The target was a bacterial DUF4329 domain-containing protein.

Target sequence: MLAALTLIALSLLLHGPTATLPPQSEHAAALQWLARAQRLSFATDREYCGYLGRTAEGEIGFTQMQRGGHDGCTPLLPDTGLKLIASMHTHGAYDPDVPAEFPTALDIASDAREGVNGYISTPGGRLWYVDGTAQVAIQLCGLGCMPQDPAFHAGDDGPIRMTYSRAQLLRLEASH

Starting nanobody, numbered sequentially along the chain: EVQLVESGGGLVQAGGSLRLSCVASGIYKPDSPMAWYRQPPGNERDWVATIYGGIIMYADSVKGRFTVSRDNAKNTLYLQMNSLEPEDTATYYCWDAGNQIWGQGTLVTVSS

A model of the two together, with the target as the first chain:
Amino acid sequence: MLAALTLIALSLLLHGPTATLPPQSEHAAALQWLARAQRLSFATDREYCGYLGRTAEGEIGFTQMQRGGHDGCTPLLPDTGLKLIASMHTHGAYDPDVPAEFPTALDIASDAREGVNGYISTPGGRLWYVDGTAQVAIQLCGLGCMPQDPAFHAGDDGPIRMTYSRAQLLRLEASH
Amino acid sequence: EVQLVESGGGLVQAGGSLRLSCVASGIYKPDSPMAWYRQPPGNERDWVATIYGGIIMYADSVKGRFTVSRDNAKNTLYLQMNSLEPEDTATYYCWDAGNQIWGQGTLVTVSS
Repeated sequence: MLAALTLIALSLLLHGPTATLPPQSEHAAALQWLARAQRLSFATDREYCGYLGRTAEGEIGFTQMQRGGHDGCTPLLPDTGLKLIASMHTHGAYDPDVPAEFPTALDIASDAREGVNGYISTPGGRLWYVDGTAQVAIQLCGLGCMPQDPAFHAGDDGPIRMTYSRAQLLRLEASH
Repeated sequence: EVQLVESGGGLVQAGGSLRLSCVASGIYKPDSPMAWYRQPPGNERDWVATIYGGIIMYADSVKGRFTVSRDNAKNTLYLQMNSLEPEDTATYYCWDAGNQIWGQGTLVTVSS
């Protein structure tokens, strides 16, 4: 009893918070949407964003893809009864002066506040999933998994972890 | 606690083949995304492939040469590596996204 509780507590200390992973059908839909958005991002040097959700009939649906700015994008809320599941956005085109290969603390905070999860694709072609409830981002696949900016150079952002909590990202952003 | 153990690495001549295994112990999540990464000597870990349900994705450098598969009855992830090149020399790691853990790695050396 006491030894088992101690081992559970030690295991939690050695592992960061875990994300609840998305359903496979949601993941596939987000991949297709983000692959199109990536190509637009590289052509326009902009972020693109939207929401993924379910219709009243239970089918996967999307809001209209929005073109954002150089370092941000605000998706439009749906006009219809689309029940939101996750936000989606690109981190734009490659810029060696911008650490775009992992999520920002704001990316996680926005999803948490809206009660949704998130999908983020990066100029290097990484794919991130955000569990908005746990406030954790997890790298689902690495460089070149999604379309990659032809101008991309690896290494400008330093070591890229497989997971980030919002707290870890706040610390990283404060040190820049 | 889940542990991942890679095996099947070794020395092979260019053009050869190897099959790597990653065996999961403990509570195995058959729907968890799993991936292969590799770390060449003196370099960072590079993504090789991800398997997530029926979706399999490969890095461009290995497409057509490497194949990922999964045997849920054996709790095992495989990497079949064909047409090996000297730049494939690395320590290969498996990653389980659901449990957020790495294996300990298995060394592959491809001689020219």

All structures and outcomes described here were predicted, not measured, and may not reflect real binding.

In round 1, the Gly53Gln/Ile101Tyr variant of the binder was predicted to lose much of its affinity. In the starting design, Gly53 in CDR2 had only grazed target Gln24, and Ile101 in CDR3 had only grazed target His15. The variant could not be placed reliably on the target, and the loss could not be assigned to either substitution. The starting design remained the incumbent.

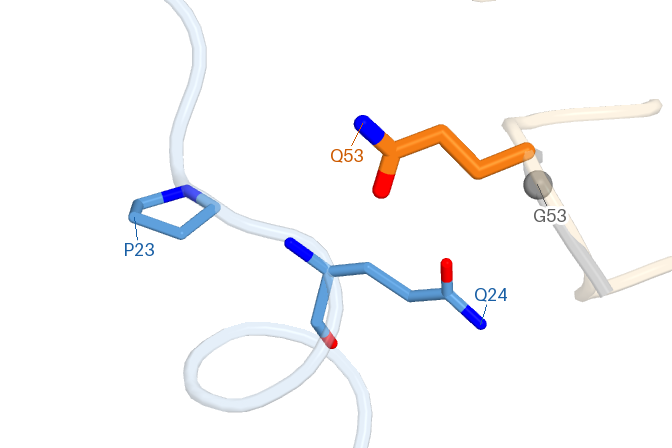
Gly53Gln with target Pro23 and Gln24, with the old side chain in gray, the new one in orange and target residues in blue. Throughout, dashed lines are the polar contacts of just the one model drawn; the discussion ignores those that don't recur across predictions.

In round 2, the Ala97Val variant was modelled as a far stronger binder than the incumbent. Ala97 in CDR3 had just reached target Ile138, whereas valine lightly touched target Leu21, Ile138, Gln139 and Leu140. Binder Tyr52 also gained packing against target Gln24, and binder Met57 against target His27. The added methyl groups probably filled space on a largely hydrophobic surface. Ala97Val was carried forward.

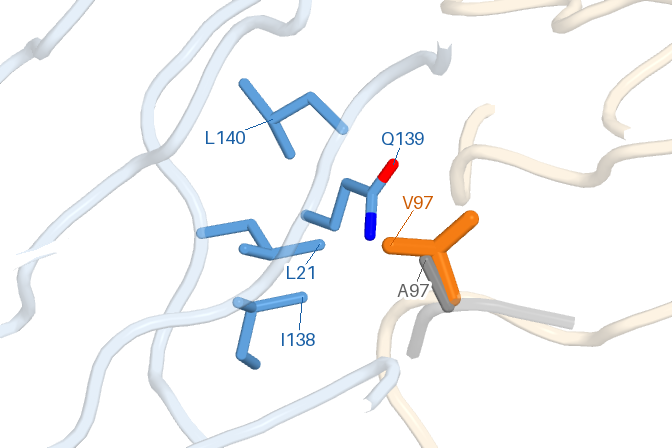
Ala97Val with target Leu21, Ile138, Gln139 and Leu140.

The Pro33Ala/Gly54Lys variant of round 3 showed essentially unchanged predicted binding. In CDR1, alanine kept only a trace of proline's contact with target Leu21, while binder Tyr52 gained packing there and lost it at target Gln24. In CDR2, Lys54 retained glycine's hydrogen bond to target Gln24, a backbone interaction that needs no particular side chain. Neither substitution was kept.

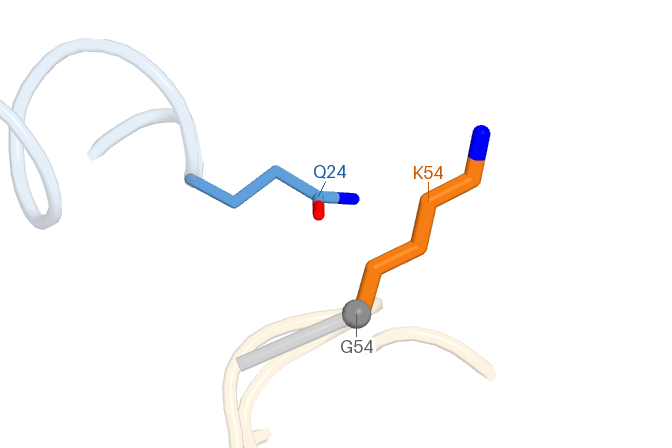
Gly54Lys beside target Gln24.

Round 4 compared Ile55Leu/Ile101Val with the incumbent, and its computed binding was judged worse. Binder residue 55 in CDR2 still rested against target Ala28, and binder residue 101 against target His15. However, binder Tyr52 lost its packing against target Pro22, and the backbone of binder Gly54 lost its hydrogen bond to target Gln24. This round alone could not separate the two substitutions, and both were dropped.

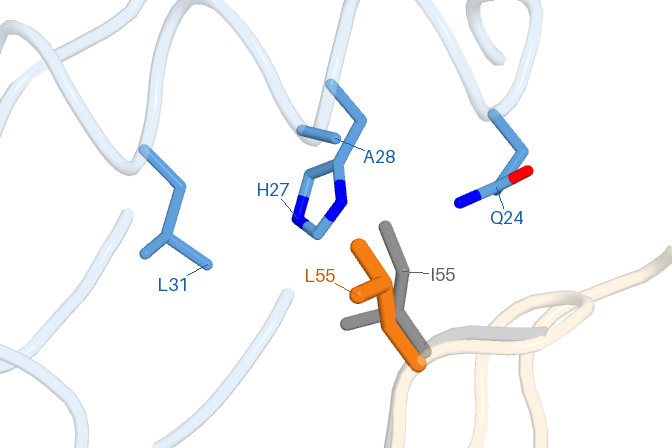
Ile55Leu with target Gln24, His27, Ala28 and Leu31.

For Tyr52Lys in round 5, the model indicated severely impaired binding to the target. Tyr52 in CDR2 had lain against target Pro22, Gln24, His27 and Leu140 and formed a hydrogen bond to the Pro22 backbone. With lysine, no dependable arrangement of the complex emerged. A flexible, charged chain presumably could not replace the broad ring and its hydroxyl, and Tyr52 was retained.

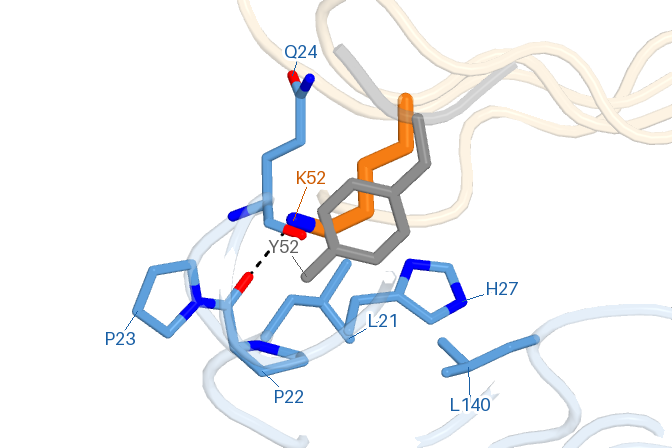
Tyr52Lys with target Leu21, Pro22, Pro23, Gln24, His27 and Leu140.

In round 6, Ile55Leu alone was predicted to hinder binding. Leucine preserved the contact with target Ala28, but the hydrogen bond from binder Gly54 to target Gln24 again disappeared. Moving the side-chain branch may have shifted the neighbouring backbone, which could also account for round 4. The incumbent stood.

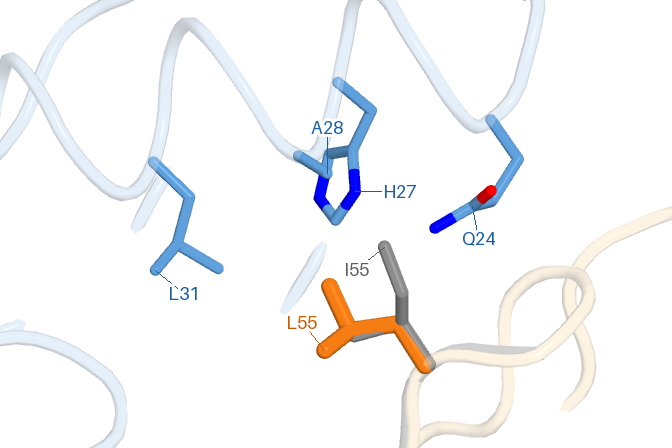
Ile55Leu beside target Gln24, His27, Ala28 and Leu31.

In round 7, the Ile55Thr variant gained affinity in the model. Threonine gave up isoleucine's packing against target Ala28 and formed a hydrogen bond to target Gln24. Binder Gly54 lost its own bond to that residue, and binder Met57 lost contact with target Cys141. Unlike leucine, the small polar side chain offered the glutamine a replacement partner, which may explain the difference. This variant became the incumbent.

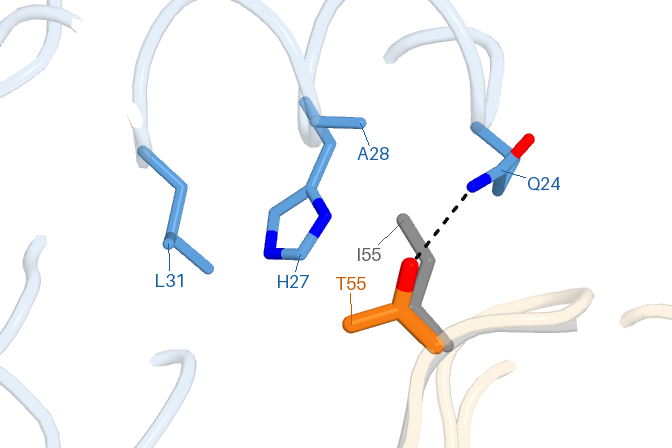
Ile55Thr with target Gln24, His27, Ala28 and Leu31.

The Pro30Ala/Asn99His variant of round 8 was predicted to be a stronger binder than the incumbent. Neither position 30 in CDR1 nor position 99 in CDR3 touched the target consistently, before or after. Binder Met57 regained contact with target Cys141, while binder Gln100 lost contact with target Thr163. These shifts did not clearly explain the gain, and neither substitution could be credited alone. Both were carried forward.

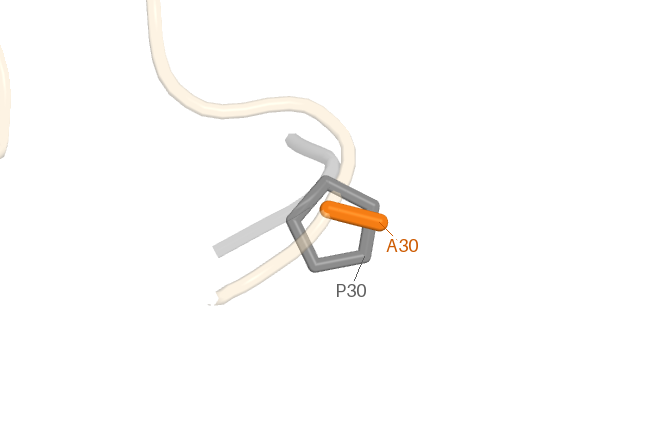
Pro30Ala, with no target residue near enough to be drawn.

In round 9, the Pro33Val variant showed poorer modelled binding. Valine sat against target Leu21 as proline had, but binder Val97 and Gln100 both lost their packing against target Ile138, although Gln100 regained target Thr163. Branching close to the backbone may have nudged CDR3 out of position. Pro33 was retained.

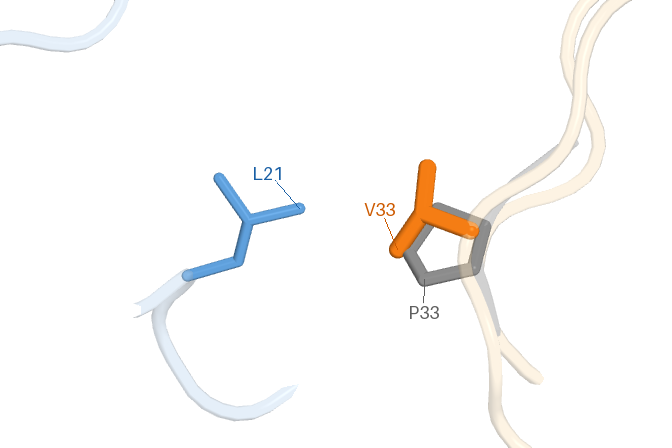
Pro33Val beside target Leu21.

Round 10 set Pro33Met against the incumbent, and its predicted binding was judged about equivalent. Methionine reached target His27 and Leu140 instead of Leu21, and binder Gln100 gained contact with target Thr163. In exchange, binder Tyr52 lost packing against target Pro22 and Leu140, and binder Thr55 lost its bond to target Gln24. Gains and losses apparently cancelled, and the substitution was not adopted.

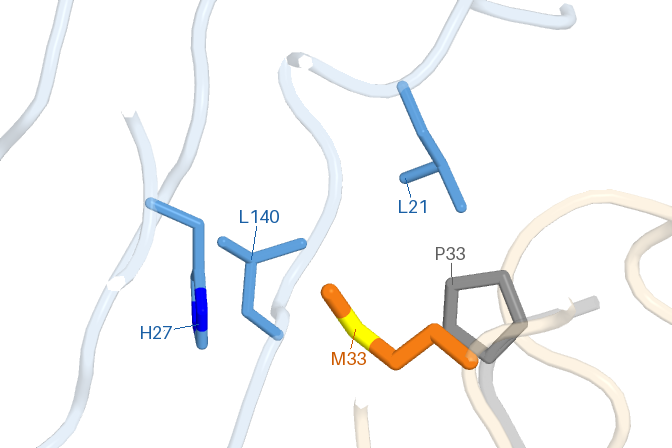
Pro33Met with target Leu21, His27 and Leu140.

For Gly54Ala in round 11, the model returned essentially unaltered binding to the target. Glycine and alanine both merely brushed target Gln24, suggesting that the added methyl group neither clashed nor found anything to grip. The incumbent was kept.

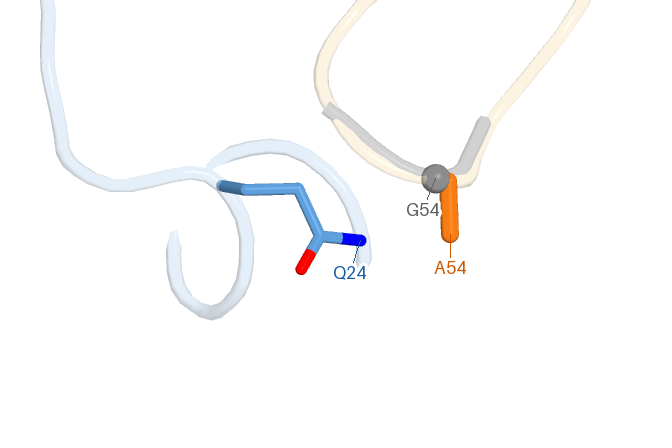
Gly54Ala beside target Gln24.

In round 12, Gly54Val was computed to be roughly neutral for binding. The bulkier valine also made only glancing contact with target Gln24. Together with the alanine and lysine variants, this suggested that side chains at binder position 54 had room but contributed little. Glycine stayed.

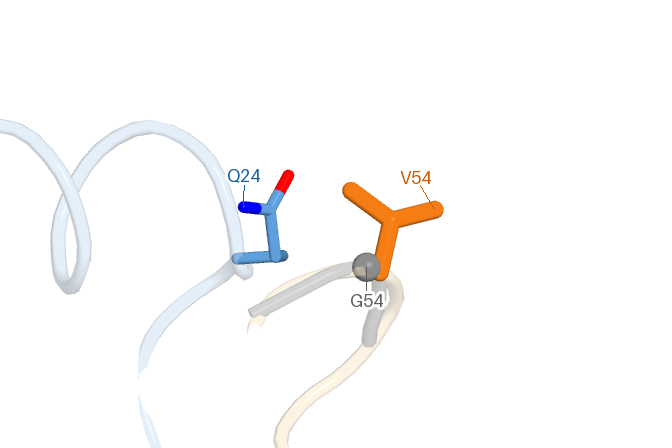
Gly54Val beside target Gln24.

The Tyr52Trp variant of round 13 was expected to lose affinity. Tryptophan kept packing against target Pro22, His27 and Leu140 and reached Tyr119, but left Leu21 and Gln24. A backbone hydrogen bond to target His27 replaced the bond to Pro22. Binder Thr55 lost its bond to target Gln24, and binder Val97 and Gln100 lost packing against target Leu21 and Thr18, respectively. The larger ring probably unsettled its neighbours, and it was not kept.

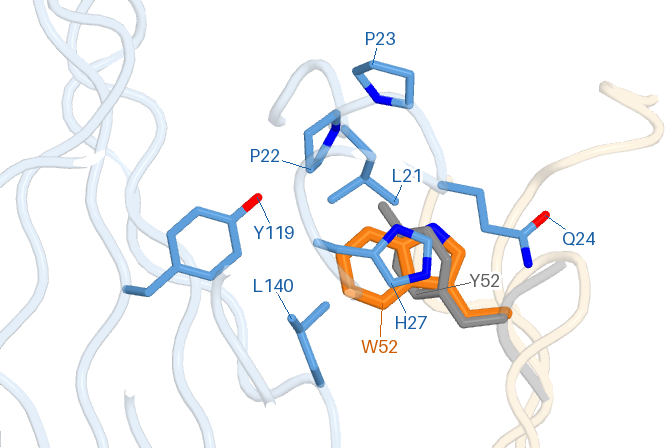
Tyr52Trp with target Leu21, Pro22, Pro23, Gln24, His27, Tyr119 and Leu140.

In round 14, the Tyr52His variant was modelled as a weaker binder than the incumbent. Histidine lay against target Gln24 and His27 and hydrogen-bonded to the latter, but lacked tyrosine's contacts with target Leu21, Pro22 and Leu140. Binder Val97 lost packing against target Ile138, and binder Gln100 against target Thr18, while binder Ile101 gained target His15. The smaller, more polar ring seemed to underfill the site, and tyrosine remained.

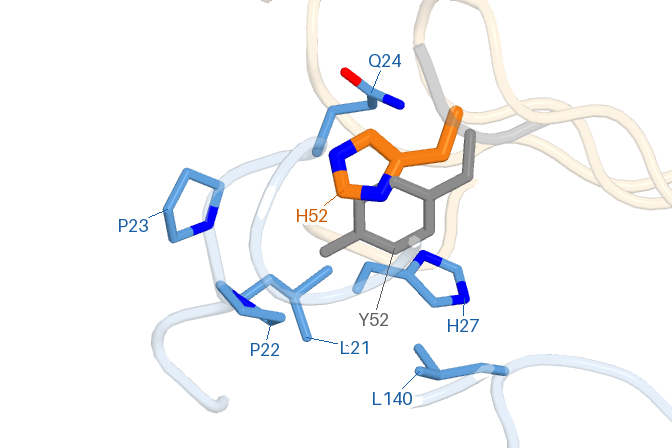
Tyr52His with target Leu21, Pro22, Pro23, Gln24, His27 and Leu140.

The Gly98Leu variant of round 15 showed far poorer predicted binding. Gly98 in CDR3 had only skimmed target Leu21, whereas leucine packed against it, and binder Gln100 lost contact with target Thr18. The contacts did not explain so large a decline. The loop may have needed glycine's small size or backbone freedom, and the substitution was discarded.

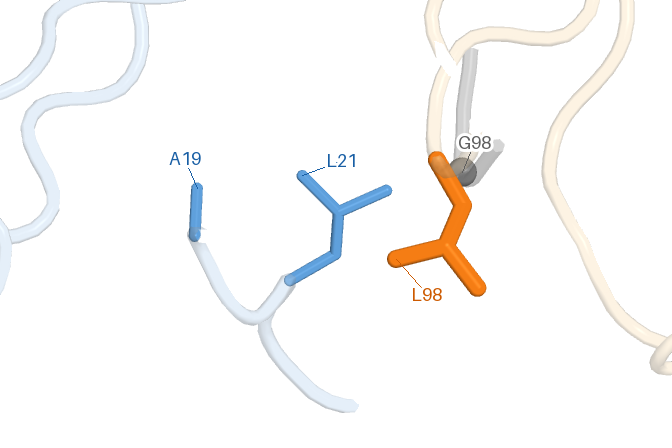
Gly98Leu with target Ala19 and Leu21.

Round 16 weighed Asp31Asn/Met57Thr against the incumbent, and its computed binding was judged about the same. Position 31 in CDR1 made no lasting target contact with either side chain. Met57 in CDR2 had spanned target His27, Leu31, Cys141 and Cys145, of which threonine kept only Cys145, while binder Thr55 gained packing against target His27. Either methionine's reach mattered little or the other changes compensated. The incumbent was unchanged.

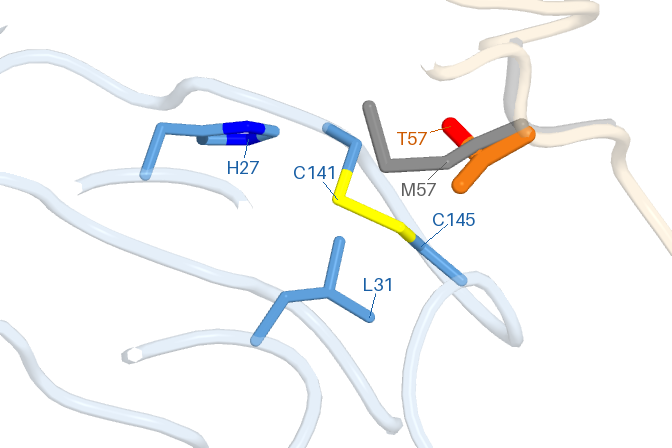
Met57Thr with target His27, Leu31, Cys141 and Cys145.

For Tyr52Ile in round 17, the prediction was greatly impaired binding to the target. Isoleucine kept only target His27 and Leu140 as packing partners and had no hydroxyl to bond with the target Pro22 backbone. Binder Val97 and Gln100 again lost packing against target Ile138 and Thr18, respectively. Hydrophobicity alone appeared insufficient at this position, and the substitution was dropped.

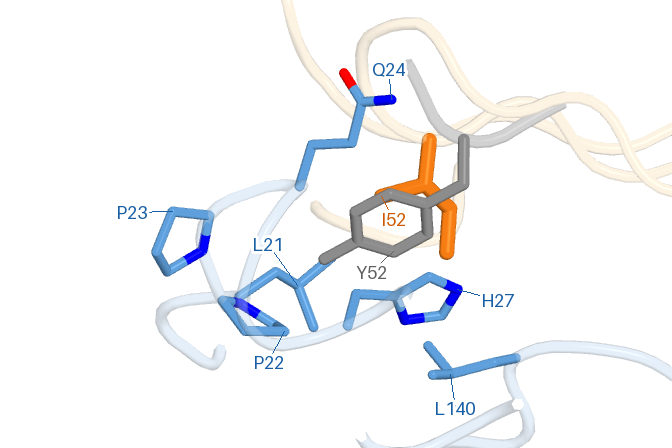
Tyr52Ile with target Leu21, Pro22, Pro23, Gln24, His27 and Leu140.

In round 18, Val97Asp was predicted to hinder binding severely. Valine had nestled against target Leu21 and Ile138. The variant bound in a different pose, in which aspartate lay against target Met162 and formed hydrogen bonds to its backbone and to target Thr163. Burying a carboxylate among nonpolar side chains is costly, which probably disfavored the original arrangement. Val97 was retained.

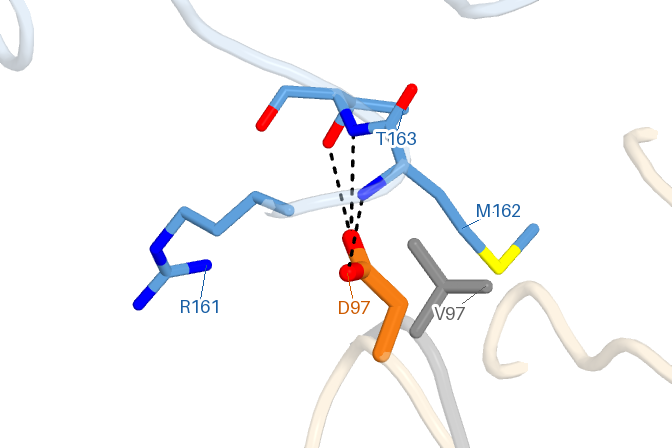
Val97Asp with target Arg161, Met162 and Thr163, the old binder superimposed on the new pose.

The best design overall was the incumbent from round 8, Pro30Ala/Ile55Thr/Ala97Val/Asn99His. It was predicted to bind far better than the starting nanobody, and its interface was modelled with confidence.

Final sequence: EVQLVESGGGLVQAGGSLRLSCVASGIYKADSPMAWYRQPPGNERDWVATIYGGTIMYADSVKGRFTVSRDNAKNTLYLQMNSLEPEDTATYYCWDVGHQIWGQGTLVTVSS

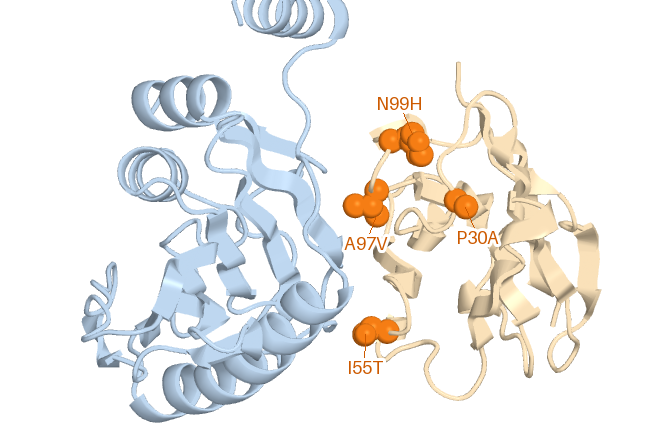
The whole final complex, with the target in pale blue, the binder in pale orange and the side chains that differ from the start as orange spheres.

Taken together, the predictions favored a binder that covered the nonpolar target residues Leu21, Ile138 and Leu140 and made a few well-placed hydrogen bonds. Binder position 52 called for tyrosine, which combined broad packing with a bond to the target Pro22 backbone. Position 97 favored a compact hydrophobic residue, valine, and position 55 a small polar one, threonine, able to bond with target Gln24. Ala30 and His99 were favored as a pair, without steady contacts of their own.

Several untested binder residues completed the modelled interface. Tyr37, Trp95 and Trp102 gathered around target Met162, Trp47 covered the target stretch from Cys141 to Cys145, Thr50 bonded to the target Leu140 backbone, and Gln100 lay against target Thr18 and Ile138.

Binder position 54 tolerated every residue tried, position 33 accepted methionine, and Ala33 and Thr57 were each tolerated within a double substitution. The predictions argued against lysine, isoleucine, histidine or tryptophan at 52, a negative charge at 97, leucine at 55 or in place of Gly98, valine at 33, and the Gly53Gln/Ile101Tyr pair.